# Antibody Fv variants against the BRD9 bromodomain

This site on the bromodomain of human Bromodomain-containing protein 9 (BRD9) posed a problem of mixed chemistry. A loop presented proline, histidine and phenylalanine rings alongside polar backbone groups, while the neighbouring helices added both basic and hydrophobic side chains. An antibody had to cover the nonpolar surface without leaving buried polar groups unpaired.

All structures and binding outcomes here were computed, and none was measured.

Target sequence: NESTPIQQLLEHFLRQLQRKDPHGFFAFPVTDAIAPGYSMIIKHPMDFGTMKDKIVANEYKSVTEFKADFKLMCDNAMTYNRPDTVYYKLAKKILHAGFKMMSKQ

Starting Fv: VH: QITLKESGPTLVKPTQTLTLTCSFSGFSLSTGDVEAGWIRQPPGKALEWLALILDENVKLHTTSLKTRLTISKDTSKNQVVLTMTNMDPVDTATYYCARSDVGDDESRSGYDIWGQGTTVTVSS VL: ELVLTQPPSVSAAPGQKVTISCSGSSSKFGILFVSWYQQLPGTAPKLLIYDNDKRLSGIPDRFSGSKSGTSATLGITGLQTGDEADYYCGTINRGLRIGVFGGGTELTVL

Folding the sequences together gives this model.
Amino acid sequence: NESTPIQQLLEHFLRQLQRKDPHGFFAFPVTDAIAPGYSMIIKHPMDFGTMKDKIVANEYKSVTEFKADFKLMCDNAMTYNRPDTVYYKLAKKILHAGFKMMSKQ
Amino acid sequence: QITLKESGPTLVKPTQTLTLTCSFSGFSLSTGDVEAGWIRQPPGKALEWLALILDENVKLHTTSLKTRLTISKDTSKNQVVLTMTNMDPVDTATYYCARSDVGDDESRSGYDIWGQGTTVTVSS
Amino acid sequence: ELVLTQPPSVSAAPGQKVTISCSGSSSKFGILFVSWYQQLPGTAPKLLIYDNDKRLSGIPDRFSGSKSGTSATLGITGLQTGDEADYYCGTINRGLRIGVFGGGTELTVL
């Protein structure tokens, strides 16, 4: 019932990362219904909700694995969306700020 | 300064389709960084969120009215349009448009600019 | 379906403090960001607090917001008669496809 030290750290990181997305653009998986052709372009989708589920299931064995999923989420947004879109700009911003925040440890 | 103004009919008969327009002044919708929403308020009652639009890929509608609502953005006219089908007297309300600047570096979660509202009465 | 519940009314004397609660009906409330709006009689709503606890520019610091896992709170200190209004909490999340306002709270300054 009690979370492990890595789970506690990653939940802390996730909360801080999600504070940078108050509109919830990255809160839940992207579907082809919302983004036409998404699954044809993005082979490995990721989002904050999926990352939370993986923390709860104790699937992350290291902070490095968590950072890789966070980067994947942001890279996907910058691959699918044009650079002048809100999704691209937000992904770029939170990628840099998020890694900076997490690397202070 | 940015202002929003709702326009459309003030009296609609039951079963008719309501079309409301929100005109933006002082800001261009073509920048792509502004999300518009529609909210209504029946006389003496609470605010009810209806729909939002950022672009063709980001639209939401309140679940209970999803089949009756259509929202679109006409950047050439600097307008957002809400269409609501099959109007009924219970839809009598003041209809507001509002905006959220989702492109701001601070990323805000609320509607920071509202129109003055337009009152729509649905009656025979 | 997320429901935001607010007390129907609150009151206090000028100069006093009140708090207005906003309770979410879903476990997802914990990851949502809450905004607070003031609606003076006969006017459109006005944003006071966004992102749970941040004041919009120009809003006096007597207005404050906070949020915990299941509840958000608007605090108003130094009450003035001009604060008499309806107050609404609201939240919108695009990924979760949530958009909702609370039922509103009528503040009376006695």

Residues are numbered sequentially along each chain, not by an antibody convention. Each trial was compared with the parent sequence, the best design up to that point.

## Light F33→Q

Light F33→Q was predicted to be strongly deleterious. In the parent sequence, this CDR-L1 ring lay against target Q18, R19 and P22. The glutamine variant could not be placed reliably on the target, so its contacts were unknown. A flexible amide was probably a poor substitute for a broad nonpolar face, and F33 was retained.

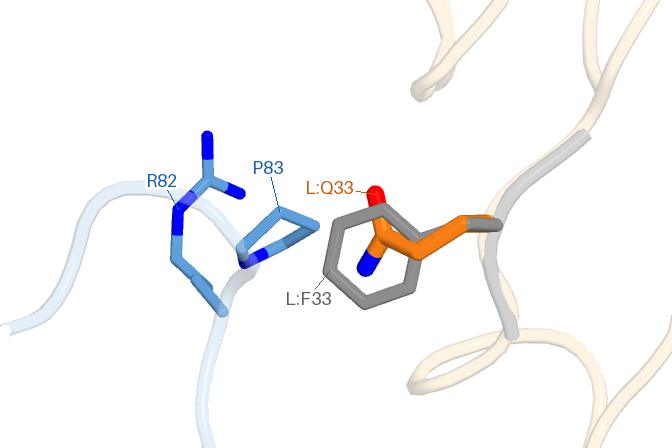
Light F33→Q near target R82 and P83, with the old binder laid onto the new pose, the old side chain gray, the new one orange and target residues blue. These views use one predicted model apiece and draw its polar contacts as dashes; a bond that most other predictions lack is treated as absent in the text.

## Light N93→S

Light N93→S brought a large predicted loss and was dropped. The CDR-L3 asparagine had rested against target G24, whereas the serine variant had no trustworthy binding geometry. Serine may have been too short to support the local fit, but there were no reliable contacts to check this against.

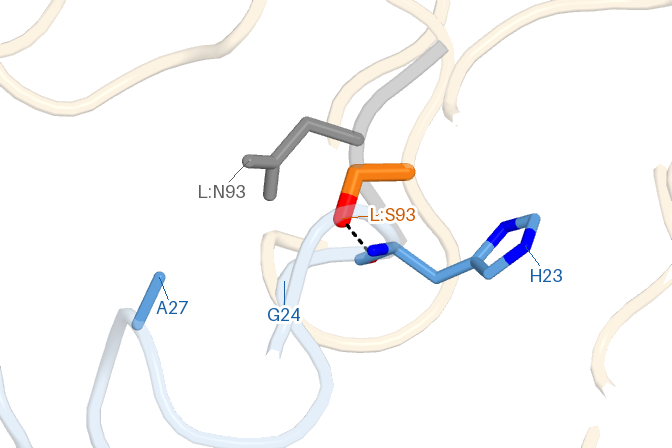
Light N93→S with target H23, G24 and A27.

## Heavy V102→I / light R94→F

Together, heavy V102→I / light R94→F were predicted to strengthen binding, and both entered the parent sequence. Heavy V102, in CDR-H3, had touched target H23, F25 and V86, of which isoleucine kept only V86. Light F94 gave up a hydrogen bond that arginine had made to target H23, but preserved their backbone-to-backbone bond and the packing against H23 and F25.

Elsewhere, heavy D33 met target V86, heavy E35 hydrogen-bonded to target H23, and heavy D104 gained a backbone hydrogen bond with target K93. Phenylalanine plausibly suited its two aromatic neighbours, though this trial alone could not separate the mutations.

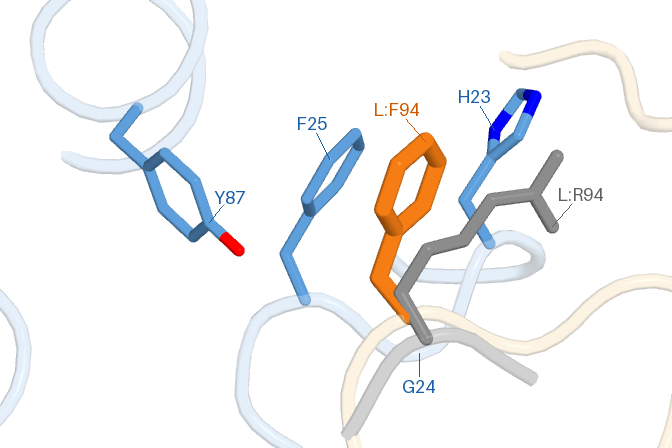
Light R94→F with target H23, G24, F25 and Y87.

## Light D53→Q

Light D53→Q was predicted to be highly damaging and was not kept. The CDR-L2 aspartate had formed a salt bridge with target R19, which glutamine merely grazed. Heavy-chain contacts with target V86 and P22 also disappeared. The likeliest reading was that a neutral amide could not replace the negative charge opposite this arginine.

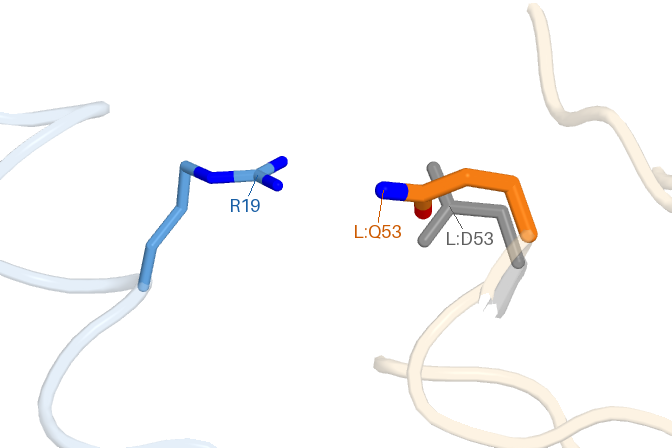
Light D53→Q with target R19.

## Heavy D101→Y

Heavy D101→Y was predicted to be neutral, leaving the parent sequence unchanged. Aspartate had no consistent partner on the target, and tyrosine only brushed target H23. Heavy I102 gained contact with target F25, while heavy D33 and E35 lost their interactions. The larger side chain apparently added little useful surface.

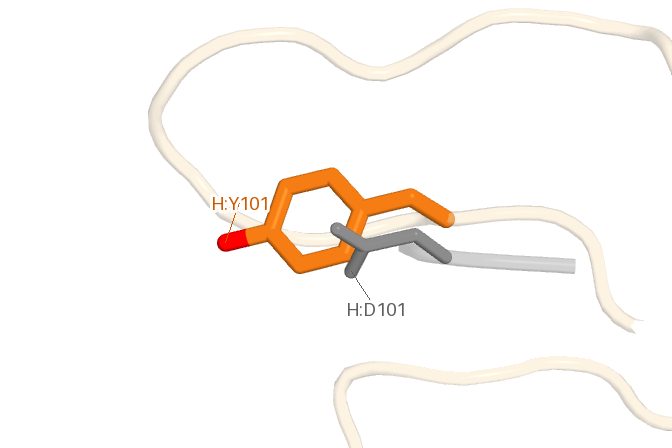
Heavy D101→Y, with no target residue close enough to be drawn.

## Light I31→G

Light I31→G gave a slight predicted gain and was carried forward. Isoleucine in CDR-L1 had leaned on target F28, and glycine made no lasting contact. The contacts did not explain the improvement, although the β-branched isoleucine may have fitted this loop awkwardly.

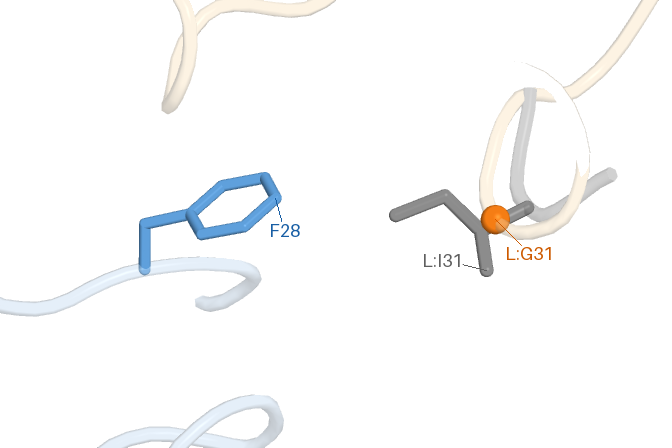
Light I31→G with target F28.

## Heavy I102→V

The reversion heavy I102→V was predicted to be tolerated, with no clear change, so isoleucine stayed. Both side chains touched target H23 and V86 in this background. New hydrogen bonds from heavy S107 to target H23 and from light D51 to target R19 brought no net advantage. This indifference suggested that light R94→F had supplied most of the earlier paired gain.

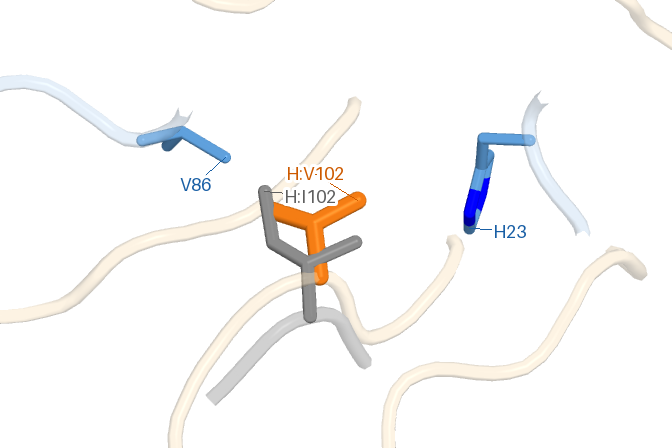
Heavy I102→V with target H23 and V86.

## Light G31→L

Light G31→L was predicted to be beneficial and joined the parent sequence. Leucine restored the contact with target F28 that glycine lacked. Since isoleucine had also reached that ring yet ranked just below glycine, hydrophobicity alone was an insufficient explanation. Leucine branches farther from the backbone and may have made the contact with less strain.

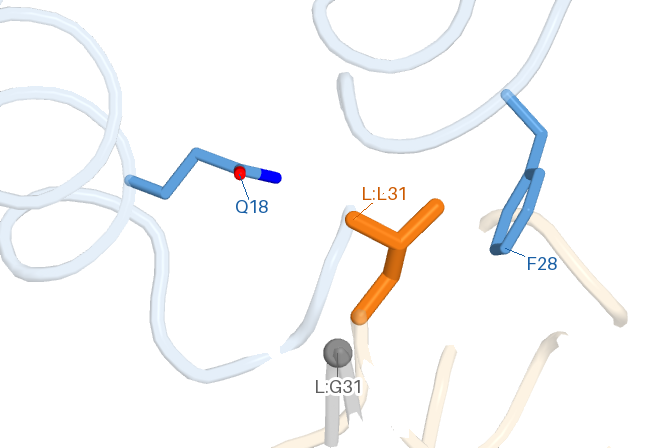
Light G31→L with target Q18 and F28.

## Heavy E35→L

Heavy E35→L was predicted to be advantageous and was adopted. In this parent sequence, the CDR-H1 glutamate had no persistent target contact, whereas leucine settled against target H23. Light I92 also met H23, and light L31 reached target K52.

The gain came despite loss of the salt bridge between heavy D33 and target K89, and of some packing at target F25 and P22. Replacing a poorly paired charge with nonpolar surface probably gave the histidine ring a better seat.

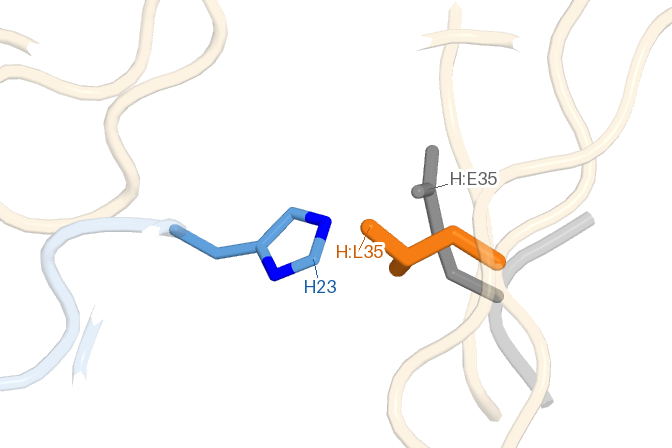
Heavy E35→L with target H23.

## Light F94→Y

Light F94→Y was predicted to weaken binding, so phenylalanine remained. Tyrosine kept the backbone bond to target H23 and the contact with F25, and additionally reached Y87. The heavy chain gained contacts too, but light K28 and L31 came away from target F28, and heavy S109 from target P22. Accommodating the hydroxyl may have shifted the Fv at the expense of CDR-L1.

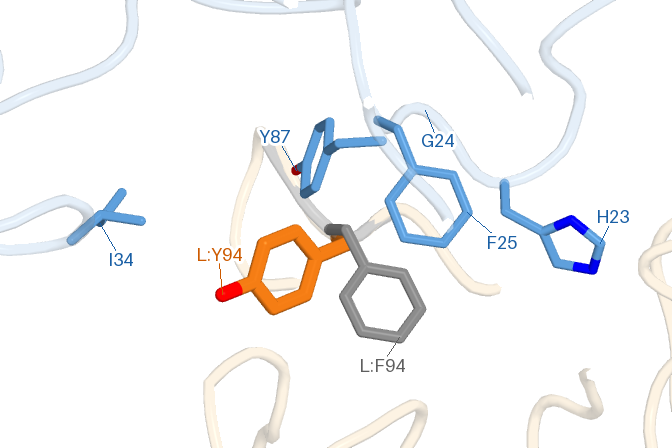
Light F94→Y with target H23, G24, F25, I34 and Y87.

## Light I92→R

Light I92→R produced a large predicted loss and was set aside. Arginine replaced isoleucine's packing against target H23 with a hydrogen bond. Although heavy D33 and L54 gained contacts, CDR-H3 lost the S100 bond to target H23, the D104 bond to target K93 and the S109 contact with target P22. A long cationic side chain beside the histidine seemed to disturb that loop.

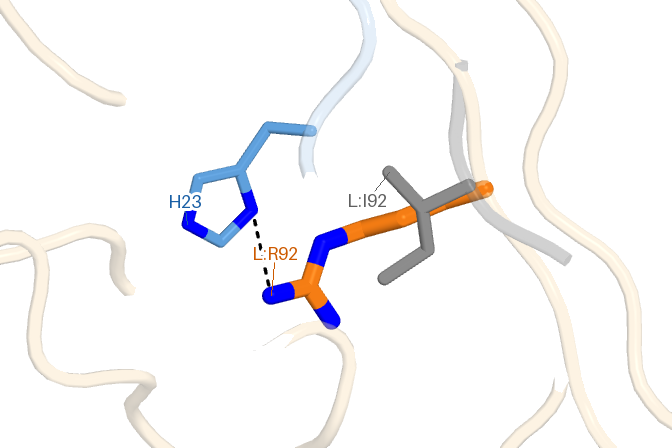
Light I92→R with target H23.

## Heavy V58→Y

Heavy V58→Y was predicted to be deleterious, and valine was retained. This CDR-H2 valine had only skimmed target F25, V86 and Y87. Tyrosine lay against target I34 and Y87 and hydrogen-bonded to N81, and other heavy-chain contacts formed. However, light L31 lost target K52 and light L32 lost target F28, suggesting that extra bulk on the heavy side loosened the light side.

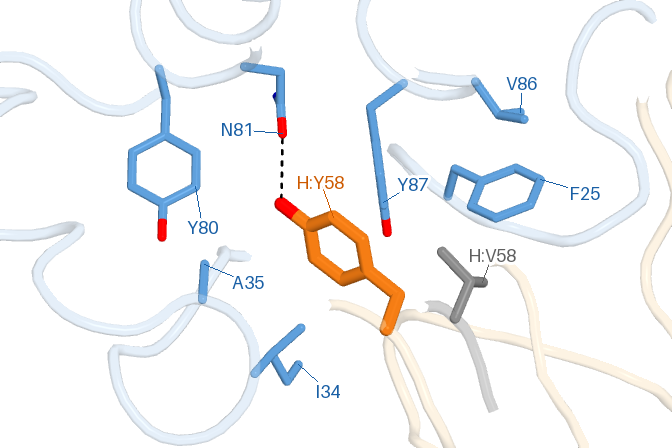
Heavy V58→Y with target F25, I34, N81, V86 and Y87 among the surrounding residues.

## Light I92→Q

Light I92→Q was predicted to be neutral and was not carried forward. Glutamine made only glancing contact with target P22 and H23, in place of isoleucine's packing against H23. Heavy S100 and S109 lost their contacts, but heavy D101 and light F94 engaged target H23 and light N93 met target G24, perhaps in compensation. Arginine's penalty thus more likely reflected charge or length than polarity.

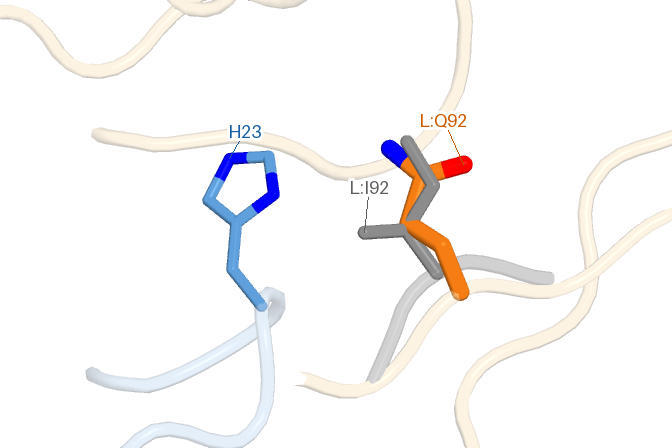
Light I92→Q with target H23.

## Heavy L54→I / light N93→W

Heavy L54→I / light N93→W was predicted to be severely damaging, and neither mutation was kept. Heavy I54 added target F25 to leucine's contact with V86. Light W93 spread over target G24, A27 and F28, where asparagine had touched only F28. Other contacts formed, but heavy L35 lost target H23 and light L32 lost target F28. Tryptophan may have crowded the loop, although neither mutation was tested alone.

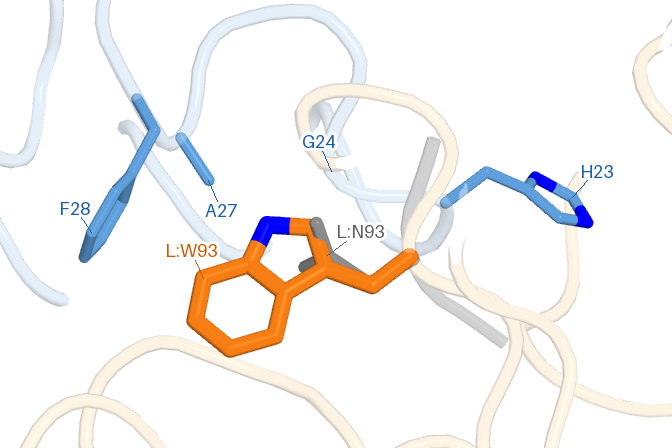
Light N93→W with target H23, G24, A27 and F28.

## The final sequence and the target's preferences

The best design carried heavy E35→L / heavy V102→I / light I31→L / light R94→F. It showed a large predicted gain over the start, with a confidently modelled interface.

Final Fv: VH: QITLKESGPTLVKPTQTLTLTCSFSGFSLSTGDVLAGWIRQPPGKALEWLALILDENVKLHTTSLKTRLTISKDTSKNQVVLTMTNMDPVDTATYYCARSDIGDDESRSGYDIWGQGTTVTVSS VL: ELVLTQPPSVSAAPGQKVTISCSGSSSKFGLLFVSWYQQLPGTAPKLLIYDNDKRLSGIPDRFSGSKSGTSATLGITGLQTGDEADYYCGTINFGLRIGVFGGGTELTVL

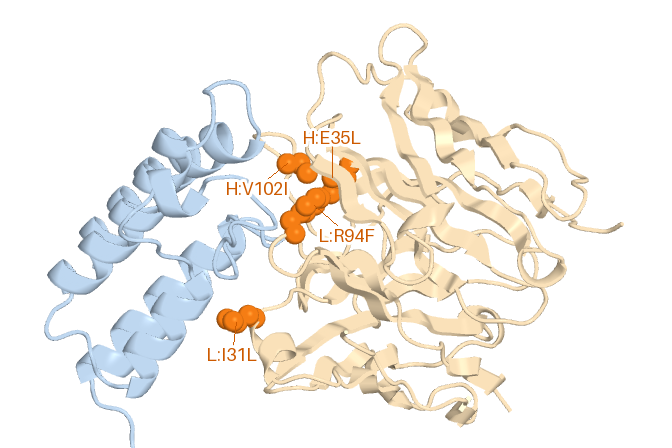
The whole final complex, with the target pale blue, the binder pale orange and side chains that differ from the start as orange spheres.

The predictions favored a binder that enclosed the target loop from P22 to F28 with well-fitted nonpolar side chains. That meant phenylalanine at light 33 against target Q18, R19 and P22, phenylalanine at light 94 against target F25, leucine at light 31 against target F28, and leucine at heavy 35 against target H23. They also favored aspartate at light 53 opposite target R19 and asparagine at light 93, with the backbone of light 94 and 95 bonded to target H23 and G24.

Heavy 101 and 102 tolerated the alternatives tried, and light 92 accepted isoleucine or glutamine. The predictions argued against glutamine at light 33 or 53, serine at light 93, arginine at light 92, tyrosine at light 94 or heavy 58, and the pairing of heavy I54 with light W93. Larger side chains that added contacts were disfavored when the light chain's existing hold on target F28 slipped.